Scientist: The target is a CsbD family protein from Guyparkeria, possibly just one domain of it. Its sequence is: MSAGRRRLPTMKRAKLHRSSVMKWDHIAGNWRSFIGHAEEYWGKITGDEFAVLEGKKDELIGKIQARYGVSEQEAREQIQEFQKRMKEELGAEGVPKK

The starting binder is a nanobody, numbered sequentially along the chain: QVQLVETGGGLVQAGGSLRLSCAASGSISSIRSMGWFRQAPGKEREFVATIIWSSGNTYYADSVKGRFTISRDNGKNMVYLQMHSLKPEDTAIYYCAASKFAAPPRARFWDYWGQGTQVTVSS

A model of the two together, with the target as the first chain:
């Protein structure tokens, strides 16, 4: 009865757990390497402004809200999309070259 | 998926005006900005204008500032480009585009594209 079930599972939960996105802690821990990629999506935020954020997600949310006039929820959704694209481009543990 | 359809292109005399329309349909809840790009023969697709969907904030290429206005219809999934004081160098295929991000600076980071509409400005 219990055999084999946990593994496939609960695809909803597995999706959240195993995630199609790169973990934010990885991006934050390598933040300066990711700034160039972030600029490609949020071009109204300068590289210096990104650097000041030091990979702090709440500060990035606030900067996106202020610069683009979007809600906190919309900023969070854009960050999730960024994390997805970073995983697609670099793999879960990748870091941009330069 | 999102589908974009441009209309309103055509032939116009230099100094004239033209209004382009773009209708968006499909899974539009994820769209955060819409905009216009253009491509002249032998050139790369270049940014023209964008509007942030929720805030209404707009941004323009320097070459069109003061002549072109991007807007959206309130409550509809329509974006417009009003073009005034048209010049022969504005001749191009104009593409409507949409993005999940607020106004990415380069064309390759826009997620959805229309088929384009030709604008020809004669001298």
């Amino acid at each position: 009865m219990s055999a084999g079930r946990r593994r496939l599972p609960t695809m909803k939960r597995a999706k959240l757990h195993r995630s199609s996105v790169m973990k934010w802690d990885h991006i934050a821990g390598n933040w300066r390497s990711f700034i160039g990629h972030a600029e490609e999506y949020w071009g109204k935020i300068t590289g210096d402004e990104f650097a000041v954020l030091e990979g702090k997600k709440d500060e990035l949310i606030g900067k996106i809200q202020a610069r683009y006039g979007v809600s906190e929820q919309e900023a969070r959704e854009q960050i999730q999309e960024f994390q997805k694209r970073m995983k697609e481009e670099l793999g879960a543990e990748g870091v941009p070259k330069k | 998926q999102v589908q974009l359809v441009e209309t309103g292109g055509g032939l116009v005399q230099a100094g004239g005006s033209l209004r382009l329309s773009c209708a968006a349909s499909g899974s539009i809840s994820s769209i955060r900005s819409m905009g216009w790009f253009r491509q002249a023969p032998g050139k790369e697709r270049e940014f023209v204008a964008t509007i942030i969907w929720s805030s209404g904030n707009t941004y323009y290429a320097d070459s069109v500032k003061g002549r072109f206005t991007i807007s959206r219809d309130n409550g509809k999934n329509m974006v417009y480009l009003q073009m005034h004081s048209l010049k022969p160098e504005d001749t191009a295929i104009y593409y409507c585009a949409a993005s999940k991000f607020a106004a990415p600076p380069r064309a390759r980071f826009w997620d959805y594209w229309g088929q384009g509409t030709q604008v020809t400005v004669s001298s």

Where is the site?

Colleague: It spans the target's helical residues E39 to Y41, I64, Y68, E74, E77, Q78, E81, F82 and R85, plus loop residues W42 to K44, G69 and V70. All structures and binding effects here come from prediction, not laboratory measurement.

Scientist: Each variant builds on the running best, initially the starting binder. Its A102, in CDR3, touches the target's Y68 and hydrogen-bonds to Q78 through its backbone. Should A102H bind worse?

Colleague: Yes, it is predicted to bind worse, so A102 stays. No reliable binding arrangement emerges, which leaves the reason open.

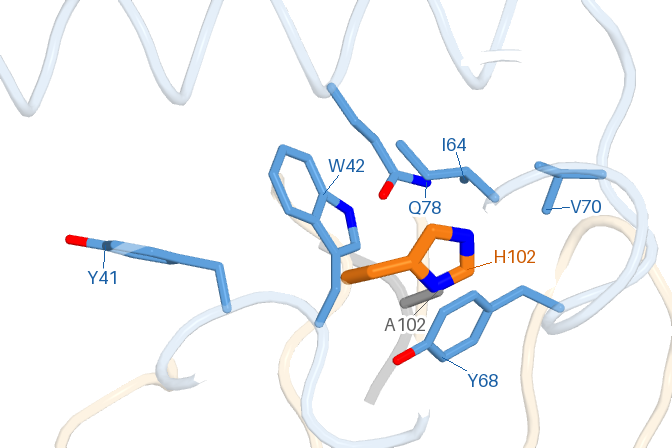
A102H overlaid on the earlier pose near target Y68 and Q78, with the old side chain gray, the new one orange and target residues blue. The close-ups each come from a single predicted structure, whose polar contacts are dashed; a bond that most other predictions lack is treated as absent in the text.

Scientist: The binder's S54, in CDR2, hydrogen-bonds to the target's E74. Is complex formation favoured by S54E+A102W?

Colleague: It is disfavoured in the prediction, and the placement is uncertain. Glutamate might repel E74, or tryptophan might be too bulky; the pair doesn't separate those possibilities.

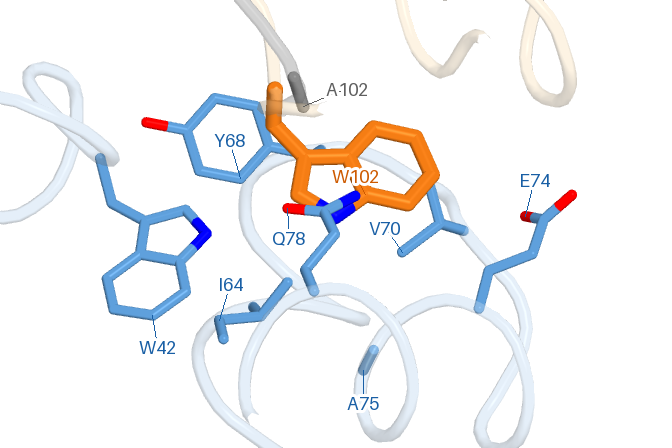
A102W overlaid on the earlier pose near target Y68, E74 and Q78.

Scientist: The binder's P105, in CDR3, rests against the target's E40 and G43. Should I prioritize P105L?

Colleague: No, predicted binding falls. The complex is poorly defined, perhaps because the loop needs proline's rigidity.

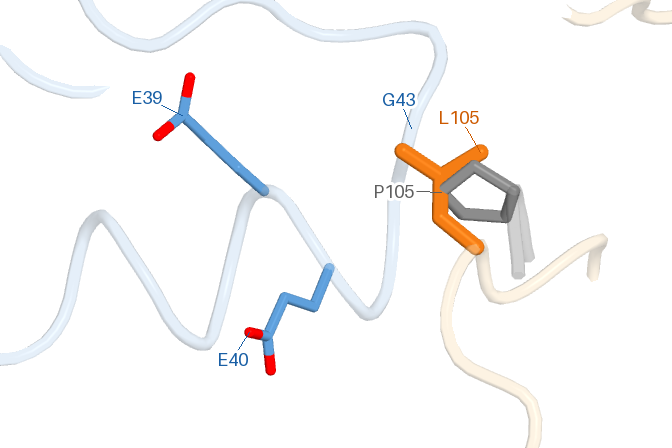
P105L beside target E39, E40 and G43.

Scientist: Back at the binder's A102, next to the target's Y68 and Q78, should A102Y bind worse?

Colleague: No, it is predicted to bind far better and becomes the running best. Tyrosine keeps the backbone bond and nestles against the target's I64, Y68, V70 and Q78. The binder's K100 gains a backbone bond to Q78, while F101 loses contact there. Tyrosine probably fills a largely hydrophobic hollow, though histidine's result suggests that not just any ring will do.

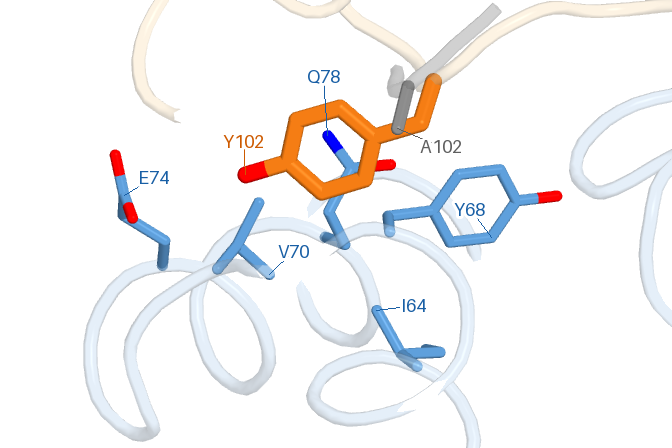
A102Y among target I64, Y68, V70 and Q78.

Scientist: The binder's P104, in CDR3, only grazes the target's E40 and Y41. Does P104W favour the complex?

Colleague: It is strongly disfavoured in the model, with no dependable pose. Proline may shape the loop even where it makes little contact.

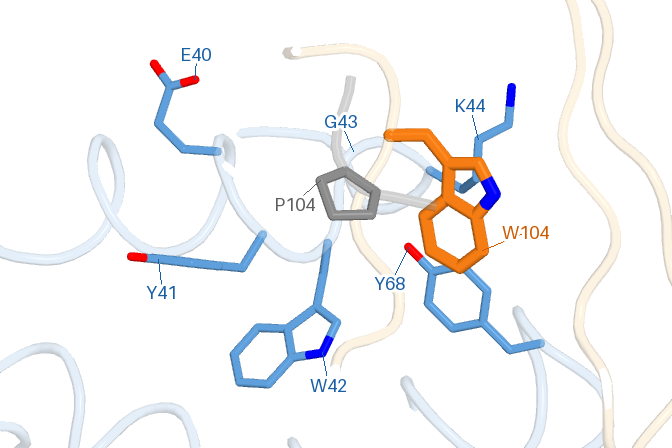
P104W overlaid on the earlier pose near target E40 and Y41.

Scientist: The binder's F109, also in CDR3, lies against the target's E40 and Y41. Is F109P worth prioritizing?

Colleague: No, predicted binding falls sharply, and the binder cannot be placed with confidence. Proline removes the aromatic surface and may distort the backbone.

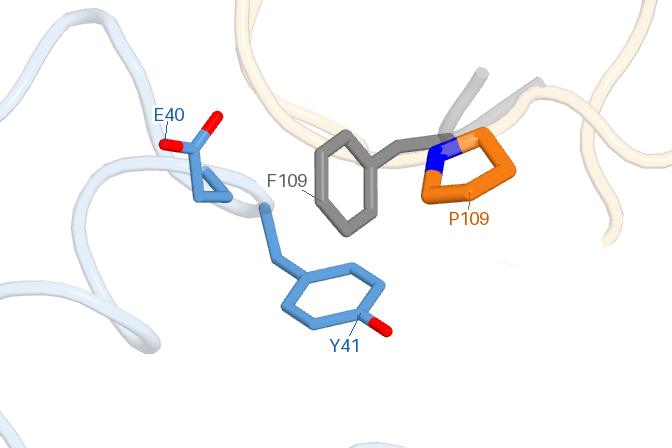
F109P overlaid on the earlier pose near target E40 and Y41.

Scientist: In CDR2, N57 hydrogen-bonds to the backbone of the target's Y68. The binder's Y59 bonds to the backbone of R67 and touches K44 and Y68. Should N57V+Y59W bind worse?

Colleague: No, it should bind better by prediction, and it becomes the running best. Both hydrogen bonds go. V57 just brushes the target's R67 to G69, W59 lies against K44 and Y68, and the binder's A103 gains contact with K44. Broader nonpolar coverage may outweigh the lost bonds, but neither mutation can be credited alone.

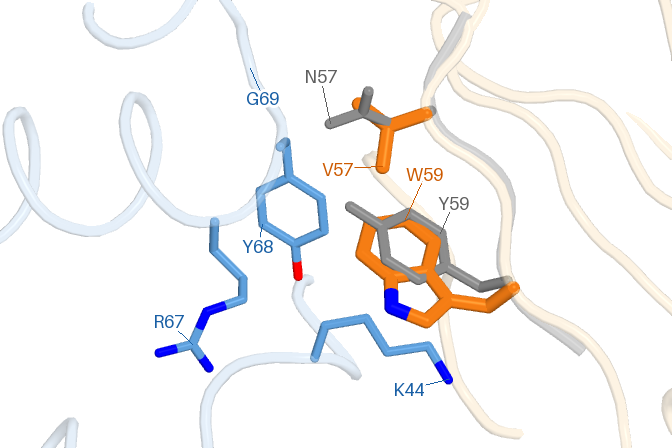
N57V+Y59W near target K44, R67, Y68 and G69.

Scientist: That A103, in CDR3, also forms a backbone-to-backbone hydrogen bond with the target's G43. Is the complex favoured by A103G?

Colleague: It is computed to be favoured, making this the running best. Yet glycine has no persistent target contact, and the binder's Y102 loses its backbone bond to Q78. The contacts don't explain the gain; glycine might ease loop strain.

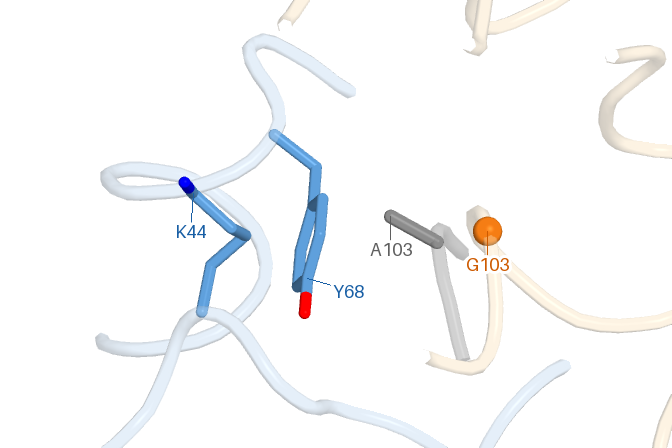
A103G near target K44 and Y68.

Scientist: The binder's S55, in CDR2, hydrogen-bonds to the backbone of the target's Y68 and touches G69. Should I prioritize S55P?

Colleague: No, expected binding drops. Proline still touches G69 but cannot donate a hydrogen bond, and the neighbouring S54 loses its bond to E74. This turn seems to suit a small hydrogen-bond donor.

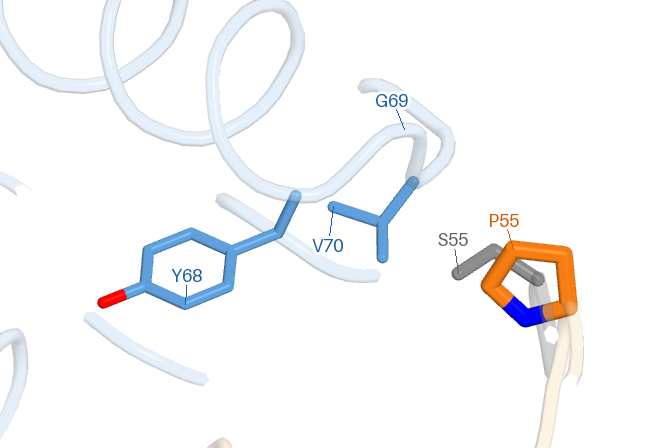
S55P beside target Y68, G69 and V70.

Scientist: The binder's Y102 sits among the target's I64, Y68, V70 and Q78. Should reverting it with Y102A weaken binding?

Colleague: Yes, predicted binding is far worse. Alanine reaches only Y68, and the binder's K100 loses its contacts with Q78 and E81. New contacts from V57 and a salt bridge from R108 to the target's E40 apparently cannot make up for the emptied hollow.

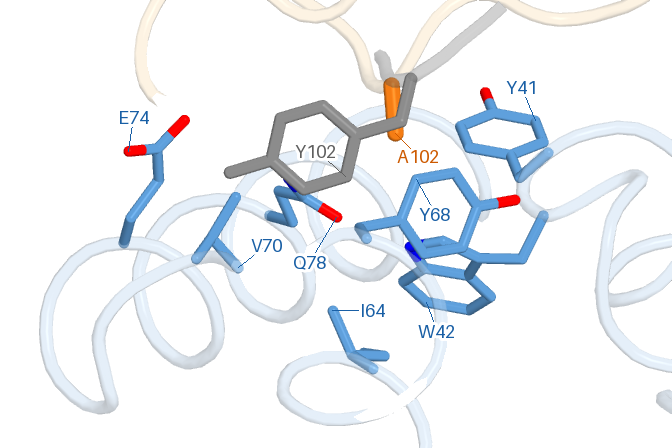
Y102A near target I64, Y68, V70 and Q78.

Scientist: The binder's I52, in CDR2, touches the target's Y68, and F109 still meets E40 and Y41. Does I52V+F109W favour the complex?

Colleague: It is disfavoured in the model. Both positions keep their partners, tryptophan adds a hydrogen bond to E40, and the binder's V57 settles against Y68. Those contacts don't explain the decline, and either mutation could be responsible.

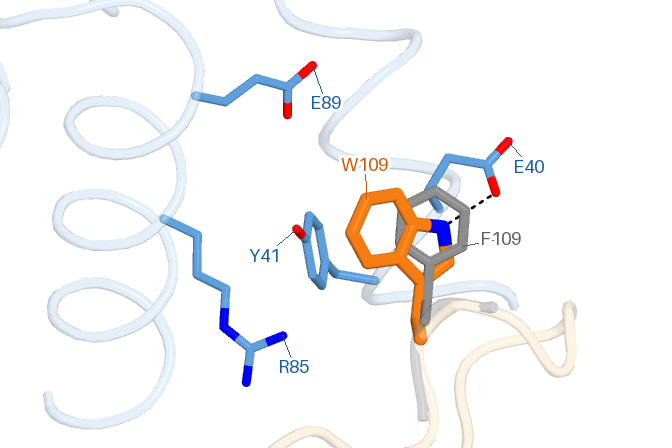
F109W near target E40, Y41 and R85.

Scientist: The binder's F101, in CDR3, is surrounded by the target's Y41, W42, E81, F82 and R85. Should F101L be a priority?

Colleague: No, predicted binding falls steeply. Leucine loses W42 and F82, and the binder's K100 loses E81, although Y102 gains hydrogen bonds and V57 meets Y68. Leucine is probably too small to fill this aromatic pocket.

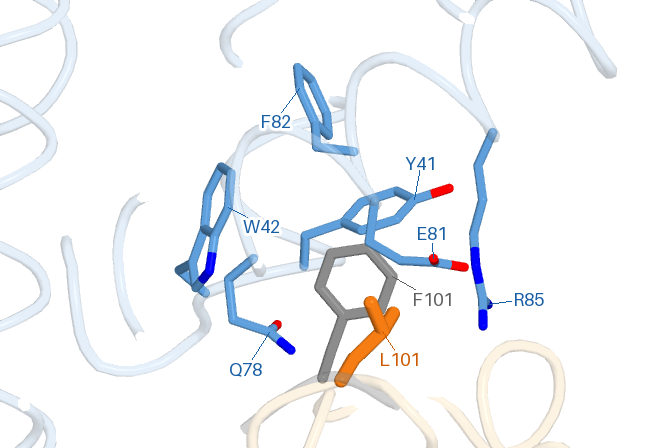
F101L among target Y41, W42, E81, F82 and R85.

Scientist: The binder's K100, in CDR3, bonds to the target's Q78 through its backbone, touches E81 and sits near the positively charged R85. Should K100R bind worse?

Colleague: Yes, far worse in the prediction. Arginine keeps the backbone bond and forms a salt bridge with E81, while the binder's V57 meets Y68. It remains near R85, as lysine does, so the contacts offer no clear explanation.

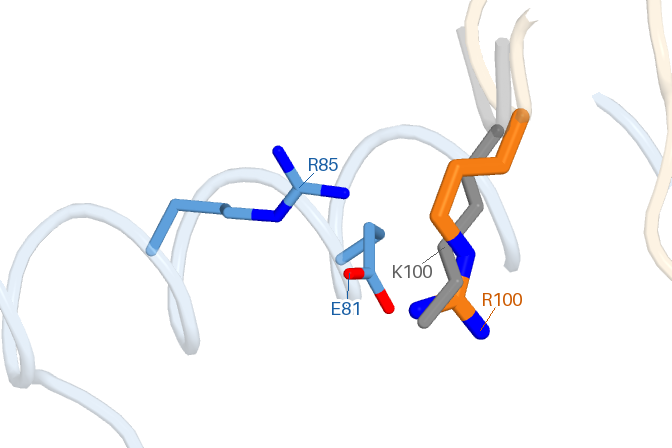
K100R beside target E81 and R85.

Scientist: The binder's V57 only skims the target's Y68. Is complex formation favoured or disfavoured by V57I?

Colleague: Neither; the prediction is about the same, so V57 stays. Isoleucine makes fuller contact with Y68, which seems to add little here.

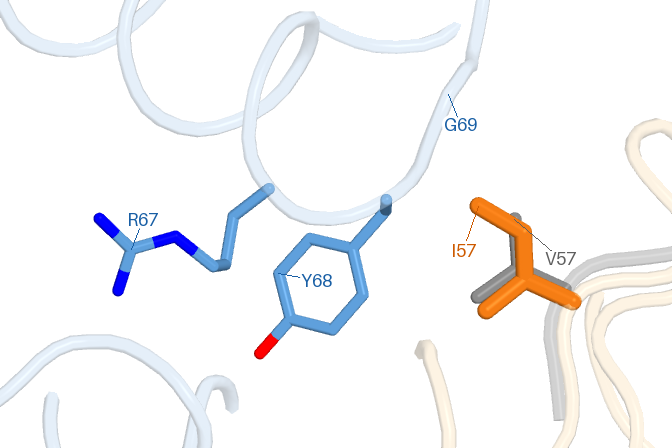
V57I beside target R67, Y68 and G69.

Scientist: Returning to the binder's F109, against the target's E40 and Y41, should I prioritize F109L?

Colleague: No, modelled binding falls. Leucine keeps both partners, and the binder's R108 gains a salt bridge to E40. Phenylalanine's flat ring may simply fit better.

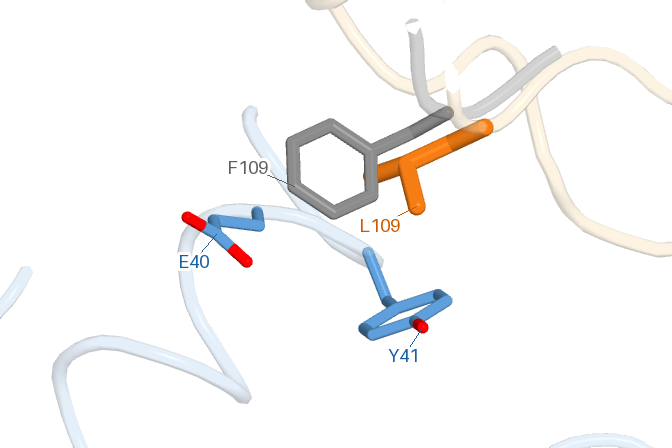
F109L beside target E40 and Y41.

Scientist: The binder's P104 now rests on the target's Y41. Should P104Y bind worse?

Colleague: Yes, it is predicted to be far worse. Tyrosine meets G43 instead, and the binder's Y102 trades I64 for E74, while R108 pairs with E40. Together with the tryptophan result, this suggests that a large ring here upsets the loop's fit.

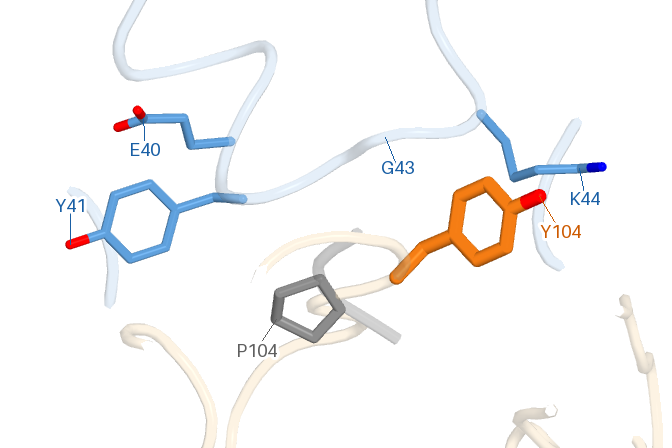
P104Y near target Y41 and G43.

Scientist: The binder's S55 still meets the target's Y68 backbone and G69, and R106, in CDR3, forms a salt bridge with E40. Does S55E+R106F favour the complex?

Colleague: The model strongly disfavours it and gives no trustworthy pose. Losing the salt bridge or adding an acid near the target's E74 could each contribute.

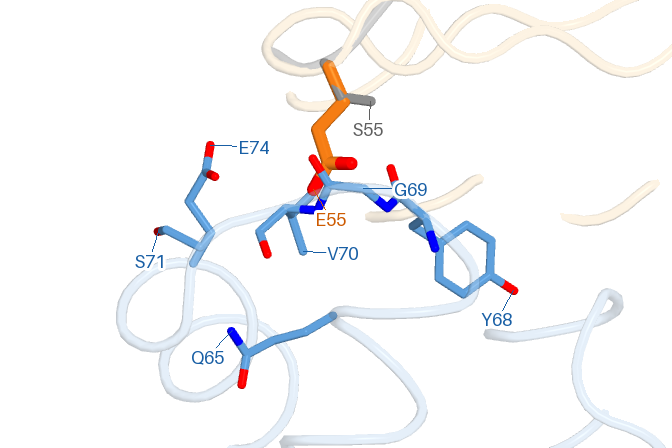
S55E overlaid on the earlier pose near target Y68, G69 and E74.

Scientist: What about the binder's F101 again, beside the target's Y41, W42 and F82? Should I prioritize F101Q?

Colleague: No, predicted binding falls greatly, and the placement is uncertain. As with leucine, the missing ring is the likely cause, and a polar amide probably suits this pocket poorly.

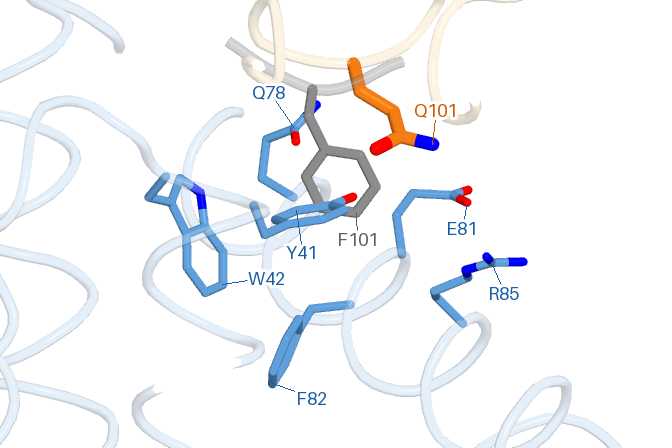
F101Q near target Y41, W42 and F82.

Scientist: Which design is best overall?

Colleague: The one carrying N57V+Y59W+A102Y+A103G. It is predicted to bind far better than the start, with a confidently modelled interface. Its sequence is: QVQLVETGGGLVQAGGSLRLSCAASGSISSIRSMGWFRQAPGKEREFVATIIWSSGVTWYADSVKGRFTISRDNGKNMVYLQMHSLKPEDTAIYYCAASKFYGPPRARFWDYWGQGTQVTVSS

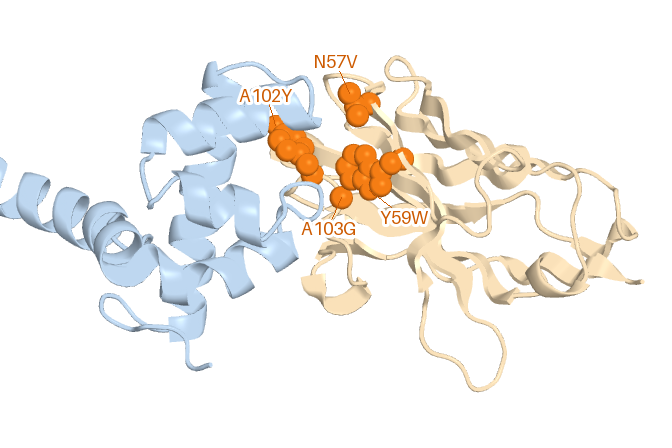
The final complex, with the target pale blue, the binder pale orange and the side chains that differ from the start as orange spheres.

Scientist: So what does this target want from a binder?

Colleague: The predictions favour an aromatic core in CDR3: F101 against the target's Y41, W42 and F82, Y102 against I64, Y68 and V70, and F109 against E40 and Y41. Around it, they favour lysine at 100, glycine at 103 and prolines at 104 and 105.

In CDR2, they favour W59 paired with valine or isoleucine at 57, and retain I52 against the target's Y68 and small hydrogen-bonding serines at 54 and 55. The binder's R32, R106 and D111 form salt bridges with the target's E77, E40 and R85, though none is varied alone.

The predictions argue against shrinking the core aromatics, replacing the prolines with bulky residues or putting proline at 55. An extra hydrogen bond or salt bridge is not enough reason to expect tighter binding.